A minibinder for an Aquisalimonas peroxiredoxin

The target was a peroxiredoxin from Aquisalimonas, or possibly one domain of it. The site lay across two helices, one rich in alanine and the other bearing acidic side chains, and took in neighboring loops and the N-terminus.

Target sequence: MARRLVMTLLNTPPGNAAAPIAQAAVAAALAAEVTVVFTGESGRIAINGVAAGEDSADGTGRSLHDVIRDAVEAGVEFRVCSPALARFGDDLIPEISEVVGAAWLMSQVLEPDTVTLTY

Starting sequence of the 67-residue minibinder: SARERRLRRAARAAMAQIEANEREHVRRGGPLTERAKIEIQREVLTKTLRDMTYDDQIQFAVAFLRL

This is the structural model for those sequences.
Amino acid sequence: MARRLVMTLLNTPPGNAAAPIAQAAVAAALAAEVTVVFTGESGRIAINGVAAGEDSADGTGRSLHDVIRDAVEAGVEFRVCSPALARFGDDLIPEISEVVGAAWLMSQVLEPDTVTLTY
Amino acid sequence: SARERRLRRAARAAMAQIEANEREHVRRGGPLTERAKIEIQREVLTKTLRDMTYDDQIQFAVAFLRL
Repeated sequence: MARRLVMTLLNTPPGNAAAPIAQAAVAAALAAEVTVVFTGESGRIAINGVAAGEDSADGTGRSLHDVIRDAVEAGVEFRVCSPALARFGDDLIPEISEVVGAAWLMSQVLEPDTVTLTY
Repeated sequence: SARERRLRRAARAAMAQIEANEREHVRRGGPLTERAKIEIQREVLTKTLRDMTYDDQIQFAVAFLRL
């Protein structure tokens, strides 16, 4: 039975990220341990100001940063890949609980009972 | 807000249904293992969430996990 979801946002621009993050929050409510990893071009979402400046595009007028805050309250963990810091700087939103690398990511996706989605 | 209160009530109702289903599972002689708890929660919440909008699903998830 799947017990962990590792969701990677790789090429999702900030304007498209609210839906995957909402899906992550739903997965947490469904008793999965959920981690969202910002990597590749999507690493910019972890930088302070980027998500706050983006409309969630869900008709509520909330920012993407508001969606991230709600997902944290729903139990979602957010992480960013270390190359994003070299590309975009290290001024991360407070919701990023850890900076991770490829070894961590692959160690997680190779665990039994783990499901992955990549956006 | 009225929306937040409505979704909190829905979260409490879902928790009550989960607990009722757990009691029924035990009454039928099934052990209440961690696997059984997860299956019951997923069954109840999948039905609860089915007709919600994405934003309502997020707010429900927040309310439910705060219980």

The binder's second helix lay against the target's N-terminus and the stretch from A29 to A31. Its third helix spanned both target helices, reaching A19, A22 and V26 on one and D70, E73 and A74 on the other. All structures and outcomes here were computed rather than measured, and real binding may differ.

The first trial was Y54L, in the binder's third helix, where the tyrosine had rested against target A19. Judged against the starting design, the variant's predicted hold on the target was looser. The model could not place the binder reliably, so there were no leucine contacts to explain the loss, and the starting design was kept.

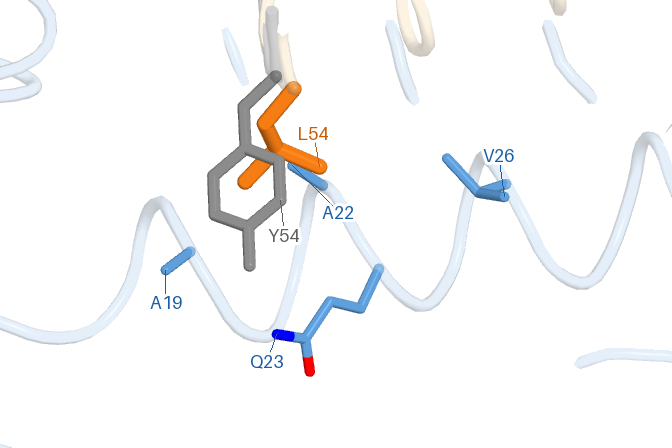
Y54L, with the old side chain in gray, the new one in orange, and target A19, A22, Q23 and V26 in blue. Dashes in these pictures mark polar contacts in a single prediction; the text follows the consensus of the predictions, so the two can differ.

One turn along the helix, Q57V replaced a glutamine that lay against target V26. The mutation rendered the binder less potent in the prediction, and no dependable complex emerged. Valine might seem a natural partner for another valine, but it is shorter than glutamine and less favorable in a helix, and either property could have mattered.

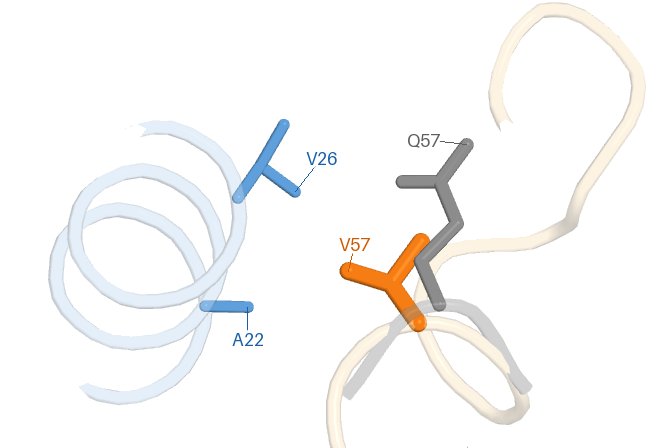
Q57V beside target A22 and V26.

Near the binder's C-terminus, L65R put a long, charged side chain in place of a leucine that touched target A28 and A74. Taking on this mutation brought a large improvement in predicted binding, and the variant became the best design so far. The arginine kept the contact with A74 but not A28, while binder I58 gained one with target A25. A positive charge may have suited the end of the target helix near E73, although no salt bridge from the new arginine appeared.

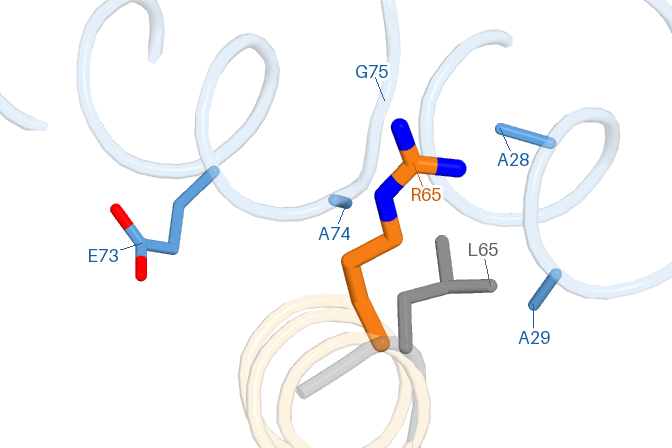
L65R with target A28, A29, E73, A74 and G75.

With R65 in place, R42V changed a second-helix arginine that hydrogen-bonded to the backbone of target A2 and L30 and leaned on L30. It made predicted binding much weaker and left the binder's position uncertain. A valine side chain cannot donate hydrogen bonds, so the likely cost was the link to the target backbone.

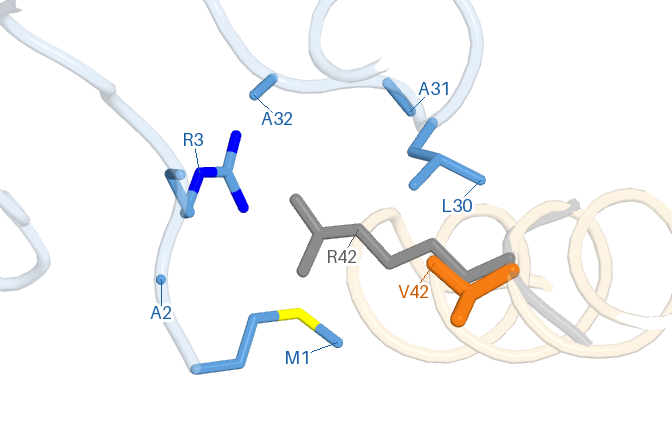
R42V, laid onto the earlier design's pose, with target M1, A2, R3, L30, A31 and A32.

The next mutation modeled was V62N, at a third-helix valine that nestled against target D70 and E73. It appeared to impair binding severely, and gave no trustworthy arrangement of the two chains. Although its neighbors were acidic, the valine had probably been packing against their nonpolar portions, a job for which a polar amide is poorly suited.

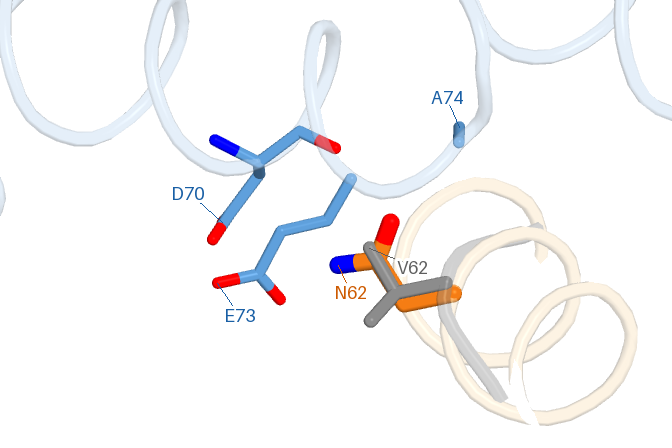
V62N facing target D70, E73 and A74.

V62Y exchanged the same valine, between target D70 and E73, for a large aromatic residue. Compared with the best design so far, this variant had a far looser computed hold on the target. Its contacts could not be read with confidence, but the ring may have needed more room than the target helix allowed.

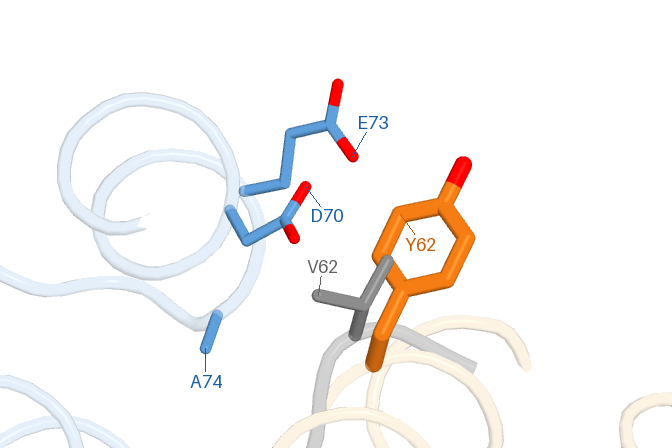
V62Y alongside target D70, E73 and A74.

Back in the second helix, Q41M replaced a glutamine that hydrogen-bonded to the backbone of target A29. It was predicted to render the binder much less potent, with no well-defined binding mode. Methionine has a similar reach but lacks the amide, which suggested that the hydrogen bond mattered more than filling the space.

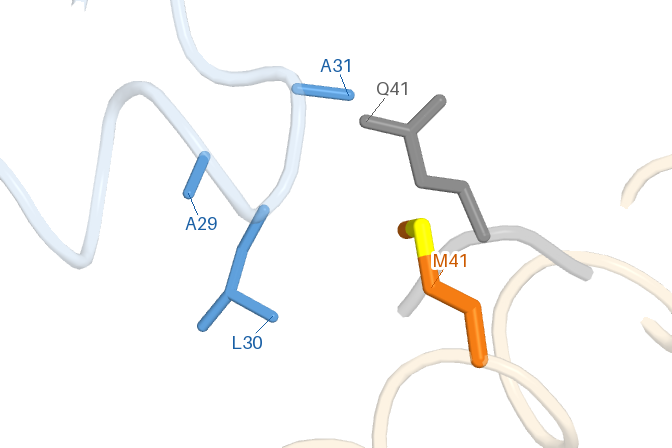
Q41M near target A29, L30 and A31.

Y54L was then tried on the design carrying R65, in which the tyrosine only grazed target A19 and Q23. Adopting it resulted in an improvement in predicted binding, and it was carried forward with L65R. The leucine settled against target A19, A22 and Q23, and probably fitted this alanine-rich surface more closely than the ring had. The same mutation had hurt the starting design, so its value depended on L65R, perhaps through a small change in how the third helix sat.

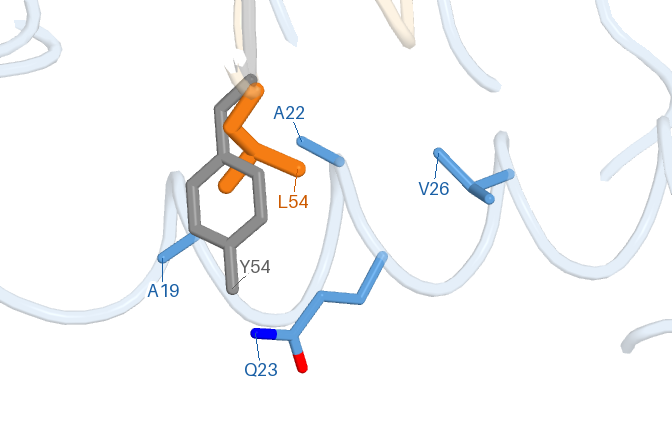
Y54L in the R65 design, with target A19, A22, Q23 and V26.

E34Q removed the charge from a second-helix glutamate that just brushed target R3. It made no appreciable difference to predicted binding and was not kept. The glutamine was in similarly light contact with R3, so the charge seemed to contribute little in this design.

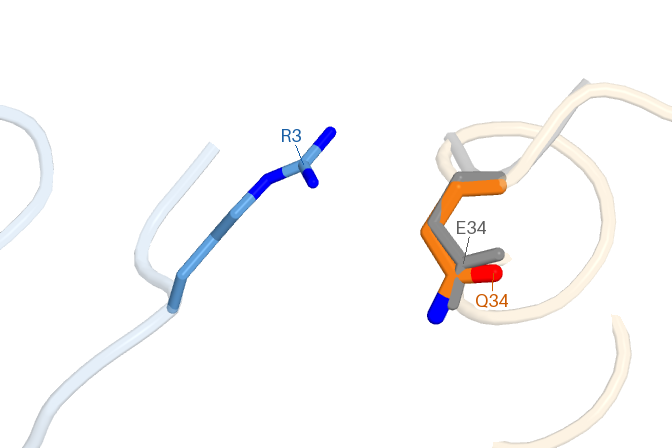
E34Q next to target R3.

Further along that helix, the modeled change was L45F, enlarging a leucine that sat against target A29. It appeared to impair binding greatly, and the binder no longer docked in a reliable way. An alanine lets a partner approach close to the backbone, and a rigid phenyl ring may have been too bulky at that distance.

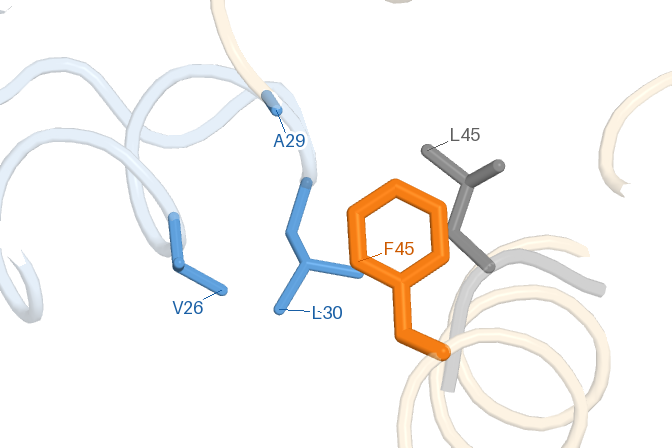
L45F with target V26, A29 and L30.

R35V shortened a second-helix arginine that rested on target M1. Set against the best design so far, the variant's predicted hold was neither firmer nor looser, and the arginine stayed. Valine still touched M1, and binder I38 picked up a contact with target R3. Nonpolar contact with the methionine seemed to be enough here, with or without a charge.

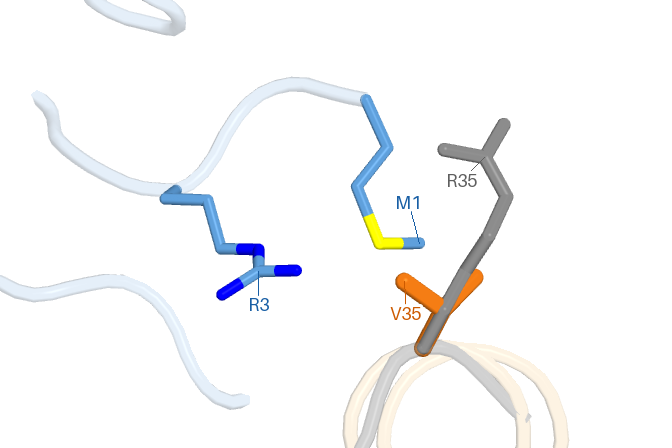
R35V beside target M1 and R3.

V62A trimmed the binder valine that contacted target D70 and E73 down to a methyl side chain. In the model, this rendered the binder far less potent. Alanine still reached E73 but lost D70. Since alanine is very comfortable in a helix, lost packing was a likelier cause than damage to the binder's fold.

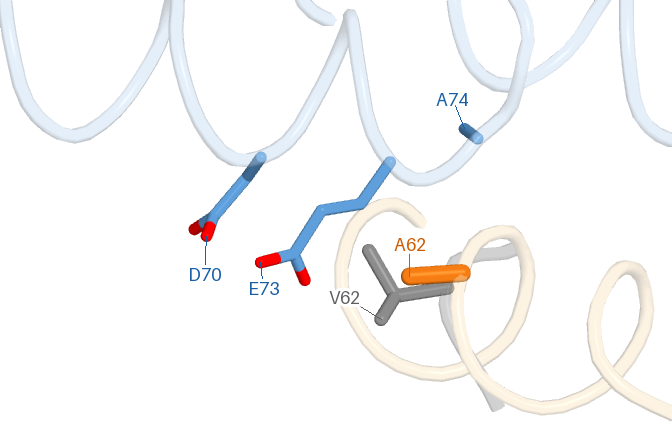
V62A opposite target D70, E73 and A74.

I58L moved the branch point of a third-helix side chain that bridged target A22, A25 and D70. With this mutation the binder was expected to bind better, and it joined L65R and Y54L in the best design so far. Leucine kept A22 and D70, while target A25 was now met by binder A61. The different shape may have let the helix seat more comfortably, and leucine's greater helix preference could also have helped.

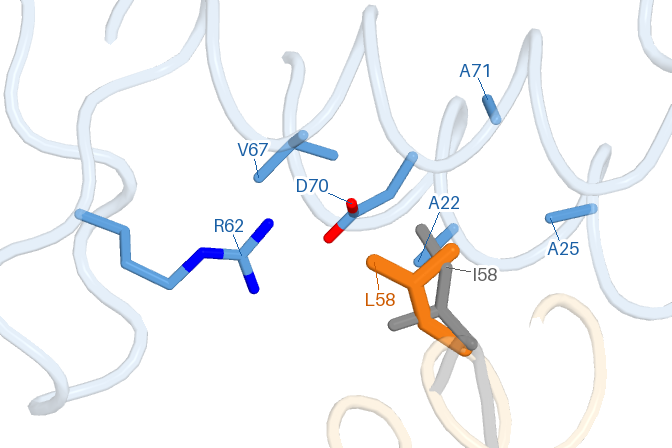
I58L among target A22, A25, R62, V67, D70 and A71.

At the adjacent position, Q59R replaced a glutamine that hydrogen-bonded to target D70. It left computed binding about the same and was not carried forward. The arginine formed no salt bridge with D70 and instead lay against target R62, bringing like charges together. The added packing may have offset the repulsion and the lost hydrogen bond, or that bond may have been worth little.

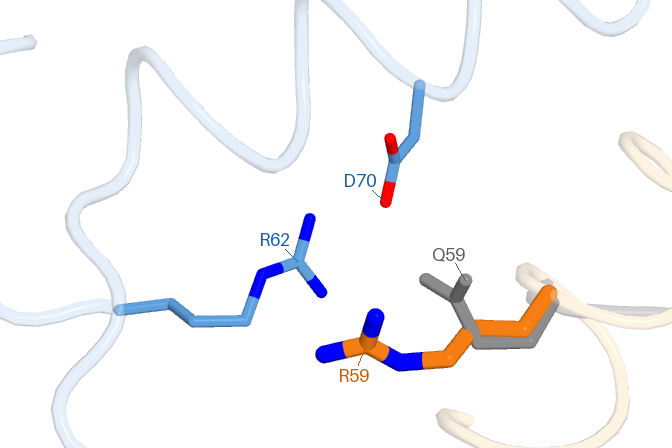
Q59R with target R62 and D70.

V62F was modeled next, placing a purely hydrophobic ring where the binder's valine met target D70 and E73. It appeared to weaken binding sharply. Phenylalanine touched E73 but not D70, and the salt bridge between binder D55 and target R62 disappeared. Hydrophobicity alone was apparently insufficient, and the extra bulk may have displaced the helix enough to be felt two turns away.

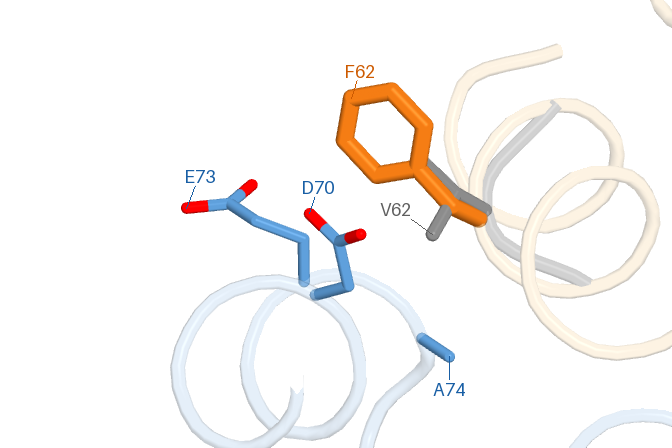
V62F near target D70, E73 and A74.

L58Y introduced tyrosine in place of the binder leucine that lay between target A22 and D70. Relative to the best design so far, its predicted hold on the target was much looser, so the leucine stayed. The tyrosine contacted target A22, A25, V67, D70 and A71 and hydrogen-bonded to the backbone of V67 and A71, while binder R65 gained contact with target E73. However, binder D55 lost its salt bridge to target R62, binder Q57 came away from target V26, and binder Q59 lost its hydrogen bond to target D70. Accommodating the ring probably cost the rest of the helix more than it gained locally.

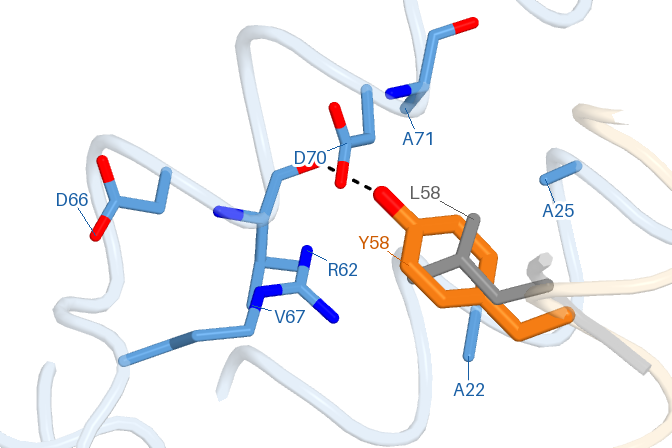
L58Y with target A22, A25, R62, D66, V67, D70 and A71.

The best design overall carried Y54L, I58L and L65R, all in the third helix. It was predicted to bind far better than the starting design, with a confidently modeled interface.

Final sequence: SARERRLRRAARAAMAQIEANEREHVRRGGPLTERAKIEIQREVLTKTLRDMTLDDQLQFAVAFRRL

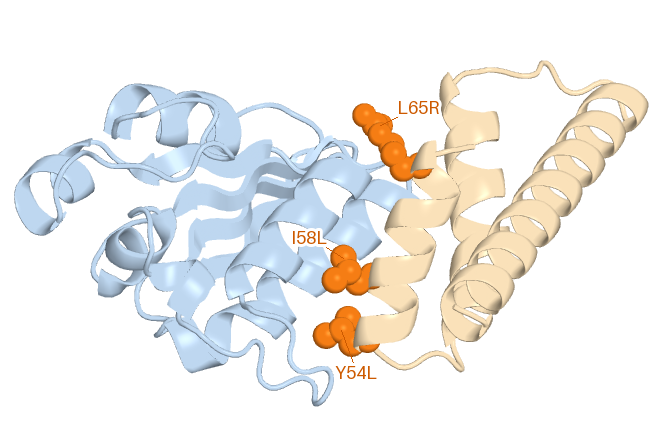
The whole final complex, with the target in pale blue, the binder in pale orange, and the side chains that differ from the start as orange spheres.

Taken together, the predictions favored medium-sized aliphatic side chains against this target's helices. On the binder, that meant leucine at 58 between target A22 and D70, leucine at 45 against target A29, and valine at 62 against target D70 and E73, where smaller, polar and aromatic replacements all fared much worse. Arginine was strongly preferred to leucine at 65, and only with it present was leucine preferred to tyrosine at 54.

The predictions also favored keeping binder Q41 and R42, whose long polar side chains hydrogen-bonded to the target backbone, and binder Q57 over target V26. Binder positions 34, 35 and 59 each tolerated the one substitution tried. What they disfavored was giving up those backbone hydrogen bonds, shortening the side chain at 57 or 62, and placing aromatic rings at 45, 58 or 62, even when a ring made extensive contacts of its own.